A binder for this site has to solve a mixed chemical problem: exposed aromatic and aliphatic side chains lie among serines and charged groups, so covering the greasy patches also means accommodating their polar neighbors. The surface, mostly helical with some loop, belongs to a phosphopantetheine binding protein from Myceligenerans, and the sequence used may be a single domain of it.

Target sequence: MKAEKDERVDPGTMSAAIGETMGEVLGVAALGADEDFFARGGDSLRALEMVSRLGSHPAVPLARSSEAQSRLVESVFVDGTPAGLATVLTEFENH

The binder was an antibody Fv with a heavy chain (HC) and a light chain (LC). Numbering is sequential along each chain shown, and residues without a chain label belong to the target.

Starting binder: VH: QVQLVESGPGRVKPSQTLSLTCTVSGDSISKLFYSWNWIRQPAGKELEWIGRIYSSERTNYNPSLKSRVTISVDRSKNEFSLTLNSVTAADTAVYFCGRAHFPIGLDYWGQGTLVTVSS VL: AIQMTQSPSTLSASVGDRVTITCRASQDIYNLLAWYQQKPGKAPKLLIYDASSLLSGVPTRFSGSGSGTEFTLTISSLQPDDFASYYCQQYKSGATFGRGTKVEIK

Predicted starting complex, target first:
Amino acid sequence: MKAEKDERVDPGTMSAAIGETMGEVLGVAALGADEDFFARGGDSLRALEMVSRLGSHPAVPLARSSEAQSRLVESVFVDGTPAGLATVLTEFENH
Amino acid sequence: QVQLVESGPGRVKPSQTLSLTCTVSGDSISKLFYSWNWIRQPAGKELEWIGRIYSSERTNYNPSLKSRVTISVDRSKNEFSLTLNSVTAADTAVYFCGRAHFPIGLDYWGQGTLVTVSS
Amino acid sequence: AIQMTQSPSTLSASVGDRVTITCRASQDIYNLLAWYQQKPGKAPKLLIYDASSLLSGVPTRFSGSGSGTEFTLTISSLQPDDFASYYCQQYKSGATFGRGTKVEIK
């Protein structure tokens, strides 16, 4: 039996987890909400690794499905910030 | 070995709709992290990206063409298609389909098909 | 939209020459740039992605460099097979190709 409560994930919590994951992949401190992954030295291969890790991250359950993974890959080039990706996931799930 | 082949009419009258299909063999159009692209090149001119579709069926279109373009997939036939409305002579070009493999880029292209817009 | 300015439009060179082609982006595209080679009547072939990463099977005489807004493709010693047109392409936002550089004999 599924819980009846609102299961929306807090965008701030997701943003922090995404920033931490980005930092881990780049070998630097967690990225702030508005710091772009590619501006901080990211590349396409490390972006793929980052998105993959988000798919199993307990604080980012919205990234788990293959559809969410694909959406993140589409978005990371356009807006590769923790806040940007968190917004993408929130909008993806609400629709 | 992946192959992409464009098909469709070689001539379209002005104001009508251009429709092309790309048939994909040696790969599945449903694979994650690929996008399926249309690109065109007028004779002696630059390449112009038209748009793409992902396995999720989300699309991205060139803003200059967005109002006239639709890209779609037919998973059962392993095909994707381009529709371009209200064509003019400026739409005369060789049309290519292409697979983009994240993170590499457009690594497989069809041979291209010439579409001429004339009365 | 991000515009790509590619130069020169045409380049005459001899076998053995060092050839340099440049692209400038109208805004910061980080390293999100690819280079393609196109021979007459054929589809383009991908050479380089992420500005400097050589695709497997591409000869090592090809190299790419740059980041931000300015990028360079270099052919260290031009070979007969290298007479072709070359295009840069940004992929930060959609895709935009440069206008191309035709590398001609002589």

Every structure and outcome here was computed, and none was measured in a laboratory. Each step was made on, and compared with, the parent sequence, meaning the best design up to that point.

The first step was HC F33→I, in CDR-H1, where the phenylalanine lay against L48 and V73. The swap was predicted to be severely harmful. The variant could not be placed on the target with confidence, so its contacts are unknown. Isoleucine is hydrophobic too, but its shorter, branched shape may be a poor substitute for a flat ring.

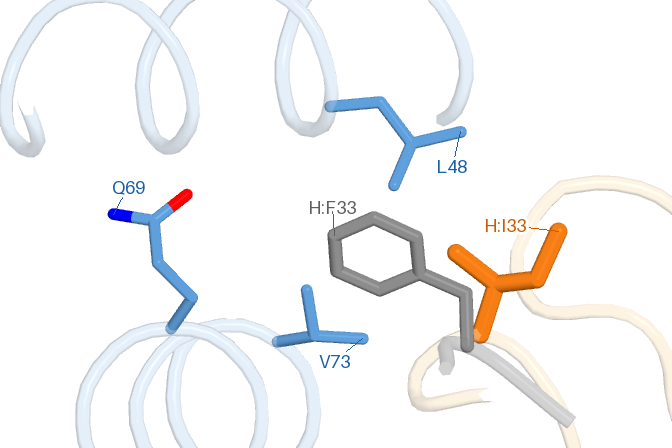
HC F33→I near L48, Q69 and V73, with the old side chain in gray, the new one in orange and target residues in blue. Only one of the repeated predictions is pictured each time, with dashes for its possible hydrogen bonds; the text follows the consensus of the predictions, so the two can differ.

In CDR-H2, HC Y54→R replaced a tyrosine that rested on E74. It was computed to be highly unfavorable, and no reliable binding mode emerged. Arginine might seem a natural partner for glutamate, but HC R58 already paired with E74, and R71 was close by. Another positive charge may have been too much for this corner.

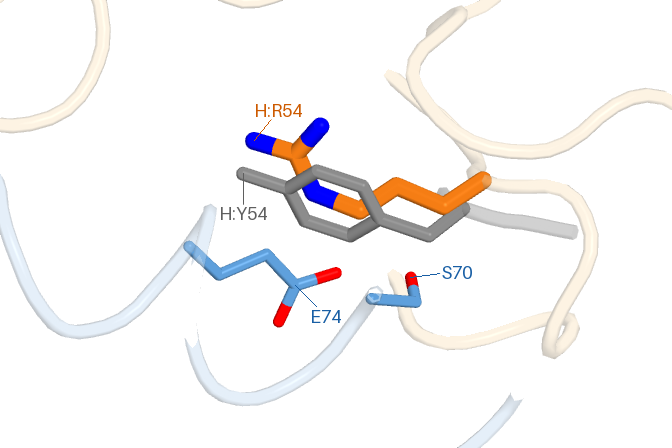
HC Y54→R, shown with S70 and E74.

LC N31→S shortened a CDR-L1 asparagine that hydrogen-bonded to the backbone of G42. This was predicted to weaken binding greatly, and the complex had no dependable arrangement. Serine can also form hydrogen bonds, but perhaps could not reach the target's loop.

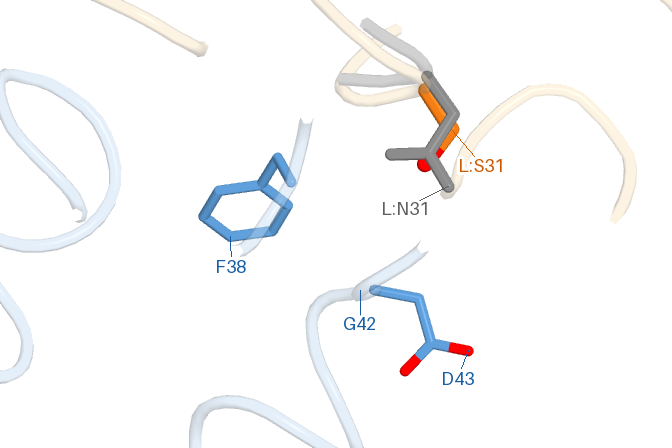
LC N31→S laid onto the parent's pose, beside F38, G42 and D43.

The neighboring leucine, which sat against F38 and F77, was changed by LC L32→Y. The swap was predicted to be strongly deleterious, leaving the antibody's placement uncertain. Aromatic partners do not guarantee room for another ring, and tyrosine's bulk and hydroxyl may not have fitted here.

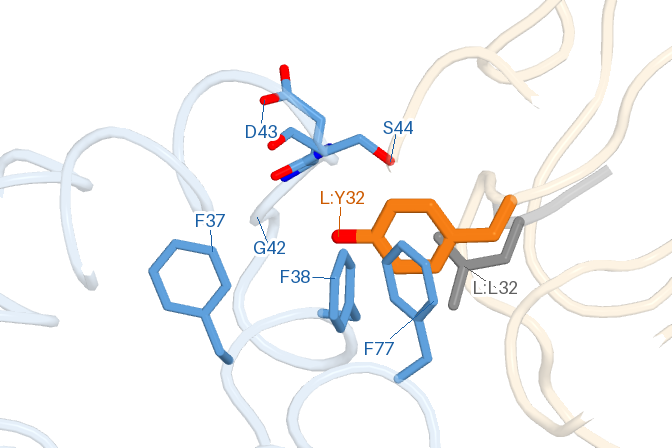
LC L32→Y laid onto the parent's pose, among F37, F38, G42, D43, S44 and F77.

HC H101→F altered a CDR-H3 histidine that had no consistent contact with the target. It was predicted to be beneficial and was carried forward. The new ring settled on L48, and the loop's contacts shifted: HC P103 and HC I104 gained F77, HC I104 also met S44, HC F102 left S44, and HC P103 left S44 and L45. A nonpolar ring suits an exposed leucine, though the added packing on F77 may have contributed as well.

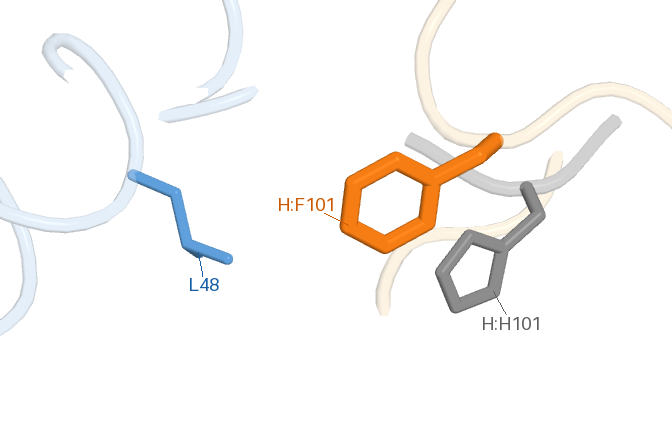
HC H101→F, shown with L48.

Next, LC Y91→G removed a CDR-L3 side chain that, in this parent, only grazed S44 and F77. The result was computed to be unfavorable. Glycine retained a faint contact with F77, while HC F33 moved from Q69 and S70 toward L48, HC F101 gained L45 and HC F102 regained S44. These distant shifts suggest that the tyrosine supported the shape of the binding site despite touching little itself.

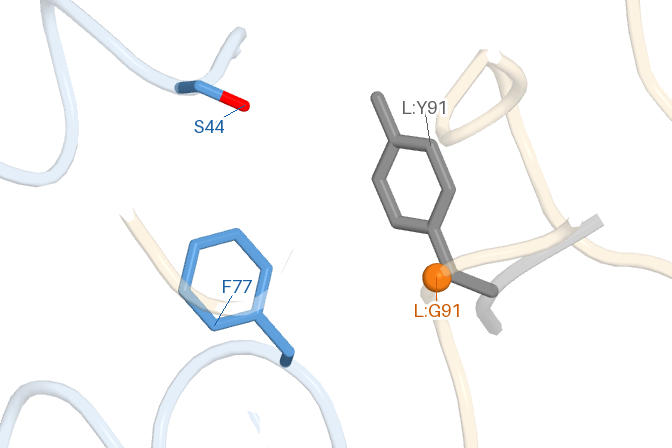
LC Y91→G, shown with S44 and F77.

HC Y54→V put a small hydrophobic residue in place of the tyrosine lying on E74. This swap was predicted to be neutral and was not kept. Valine still packed against E74, so the ring and hydroxyl seemed dispensable. The earlier trouble with arginine more likely came from what it introduced than from what it removed.

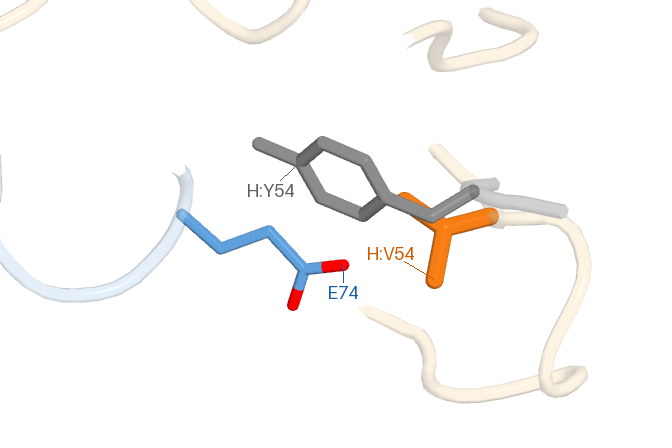
HC Y54→V, shown with E74.

Back in CDR-H3, HC F102→A trimmed a phenylalanine whose packing was by then limited to V73. The change was predicted to be helpful and entered the parent sequence. Alanine kept the V73 contact, HC F33 gained a backbone hydrogen bond with S70, and HC I104 let go of S44. With a ring now at HC position 101, its bulky neighbor may have become surplus, and removing it perhaps let the heavy chain seat better.

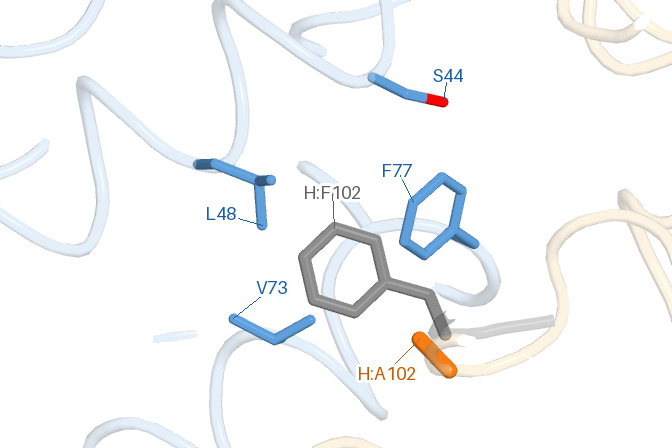
HC F102→A among S44, L48, V73 and F77.

Two swaps then came together, HC P103→N + LC Y49→V. The proline packed against F77, whereas the tyrosine, a framework residue, had no lasting target contact. The pair was predicted to strengthen binding, and both were retained. Asparagine stayed on F77 and added a hydrogen bond to the backbone of E74, something proline cannot donate, while the valine remained out of contact. That bond is a plausible reason for the gain, but neither swap was tested alone, so the credit cannot be assigned.

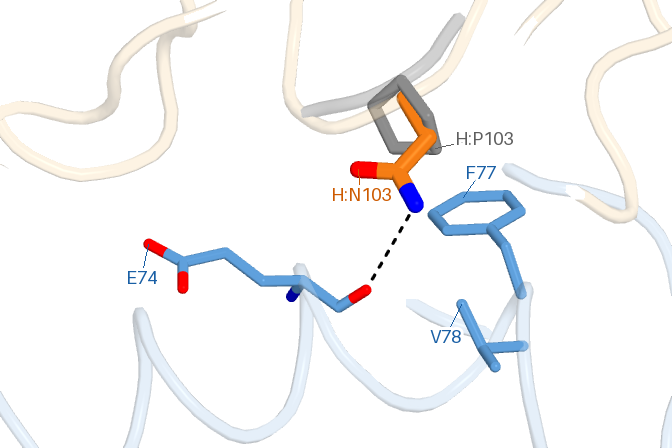
HC P103→N, shown with E74, F77 and V78.

LC N31→K exchanged the asparagine bonded to the G42 backbone for a long, positive side chain. It was predicted to be harmful. The bond disappeared and the lysine lay near the like charge of R46. Although LC Y91 gained a hydrogen bond to S44, HC F101 and HC A102 lost V73, and HC N103 lost its bond to E74. Repulsion and a missing anchor may together have disturbed the wider interface.

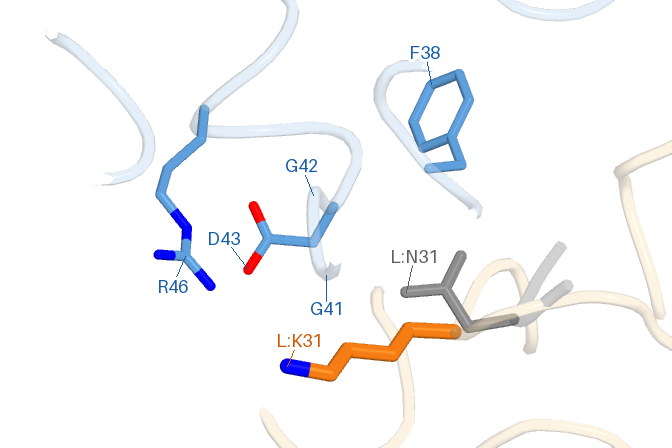
LC N31→K near F38, G41, G42, D43 and R46.

HC N60→D placed a negative charge at a CDR-H2 position with no steady hold on the target. It was computed to make no real difference, and the parent sequence stood. The aspartate found no partner either, probably because it was too distant. HC F101 lost its contact with V73, without evident cost.

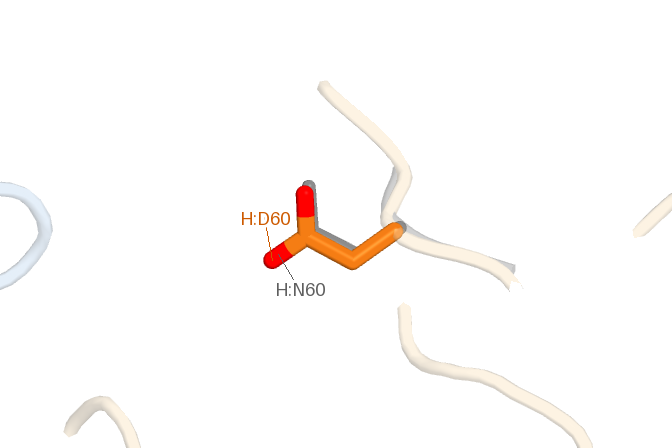
HC N60→D, with no target residue close enough to be drawn.

In CDR-L2, LC S53→N lengthened a serine that made no regular target contact. The swap was predicted to be harmless but brought no gain, and was left out. Asparagine just brushed D43, apparently too lightly to matter.

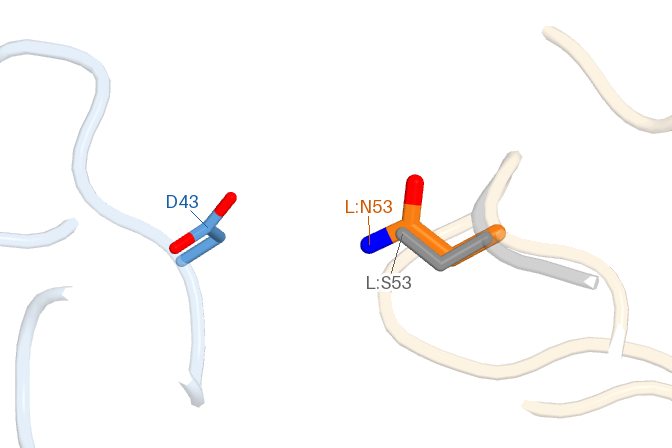
LC S53→N, shown with D43.

HC F33→S changed a residue that now packed on Q69, S70 and V73 and formed a backbone hydrogen bond with S70. Binding was predicted to weaken. Serine preserved the hydrogen bond but lost all of that packing. Together with the isoleucine result, this suggests that the broad aromatic face was what mattered.

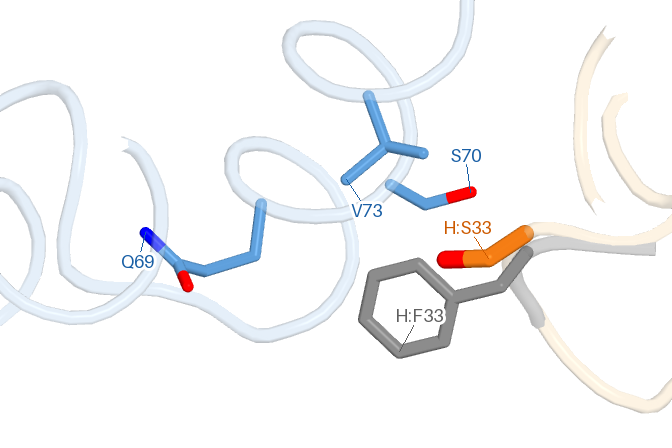
HC F33→S beside Q69, S70 and V73.

LC N31→D turned the amide that bonded to the G42 backbone into a carboxylate of similar size. This was computed to be very unfavorable. Aspartate only skimmed F38, G42 and D43, and HC F101 lost V73. A charged aspartate side chain cannot donate a hydrogen bond, and D43 may have repelled it. Serine, lysine and aspartate all fell short here, pointing to a need for a neutral donor of asparagine's length.

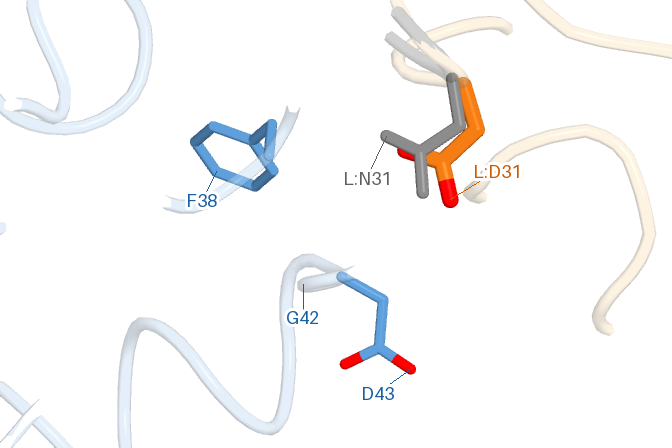
LC N31→D beside F38, G42 and D43.

The step HC N60→D + LC L55→Q combined two positions, in CDR-H2 and CDR-L2, that lacked stable target contacts. The pair was predicted to be neutral and was not adopted. Neither new residue engaged the target, which probably explains why so little changed.

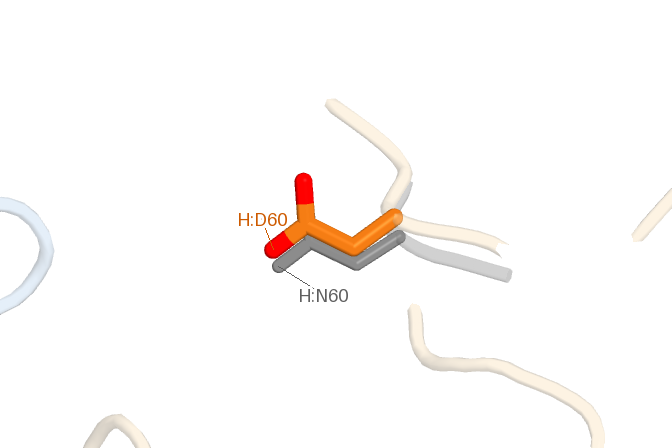
HC N60→D, drawn without target residues because none lies near enough.

HC R58→K kept the charge of an arginine that formed a salt bridge with E74 and packed against R71 despite their like charges. The swap was predicted to be strongly deleterious. Lysine lost both the bridge and the packing, yet stayed close to R71. Arginine's flat guanidinium group can stack on another arginine while reaching a carboxylate, whereas lysine seemingly offered only the repulsion.

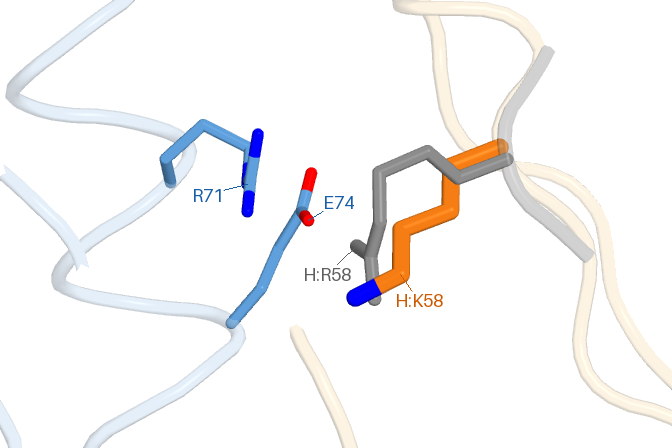
HC R58→K, shown with R71 and E74.

HC R58→M gave the same position, with its E74 bridge and R71 packing, an uncharged side chain. It was computed to be unfavorable, though less so than lysine. Methionine lay against S70, R71 and E74, and HC R52 took over the salt bridge. However, HC L32 and HC F33 lost their hold on S70, with HC F33 moving onto V51 and S52. Removing the repulsion may have softened the loss, but the rearranged interface did not match the parent's.

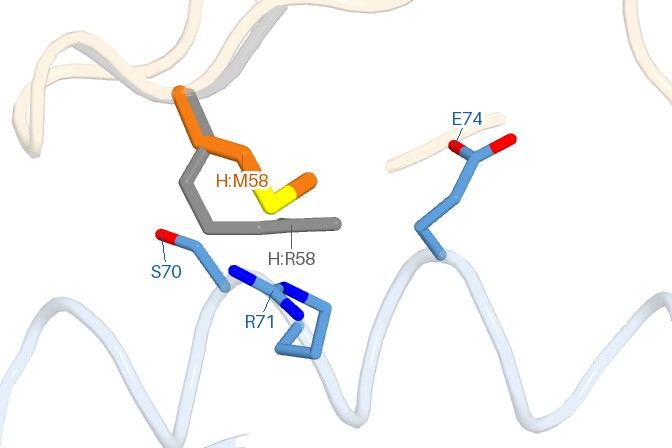
HC R58→M with S70, R71 and E74, the old binder laid onto the new pose.

The best design overall carried HC H101→F + HC F102→A + HC P103→N + LC Y49→V. It was predicted to bind far more strongly than the starting antibody, and its interface was modelled with confidence.

Final binder: VH: QVQLVESGPGRVKPSQTLSLTCTVSGDSISKLFYSWNWIRQPAGKELEWIGRIYSSERTNYNPSLKSRVTISVDRSKNEFSLTLNSVTAADTAVYFCGRAFANIGLDYWGQGTLVTVSS VL: AIQMTQSPSTLSASVGDRVTITCRASQDIYNLLAWYQQKPGKAPKLLIVDASSLLSGVPTRFSGSGSGTEFTLTISSLQPDDFASYYCQQYKSGATFGRGTKVEIK

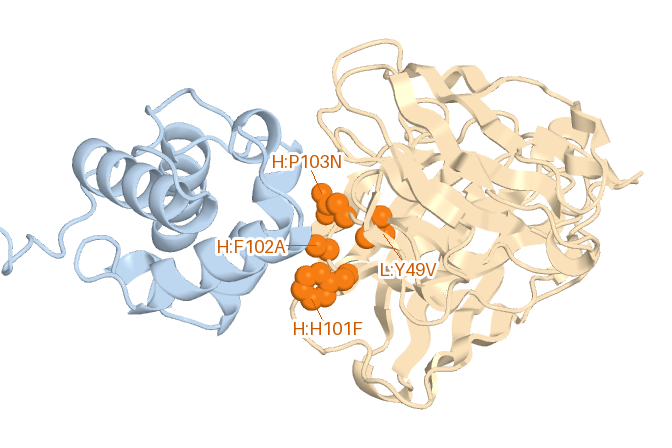
The whole final complex, with the target in pale blue, the binder in pale orange and the side chains that differ from the start as orange spheres.

For this target, the predictions favor a CDR-H3 with an aromatic ring at HC 101 over L48 and V73, and a small side chain at HC 102. HC N103 and HC I104 cover F77, and the asparagine also bonds to the E74 backbone, although its benefit was seen only alongside LC V49. Nearby, the favored residues are phenylalanine at HC 33 against Q69, S70 and V73, and arginine at HC 58 to pair with E74 while lying on R71. Either tyrosine or valine serves at HC 54.

On the light chain, the predictions favor asparagine at LC 31 for the G42 backbone, leucine at LC 32 against F38 and F77, and tyrosine over glycine at LC 91. HC L32, LC Y30 and LC D50 also contribute contacts but were never varied. They argue against a charged or shortened side chain at LC 31, tyrosine at LC 32, arginine at HC 54, and giving up the ring at HC 33 or the guanidinium at HC 58, even for a seemingly conservative replacement.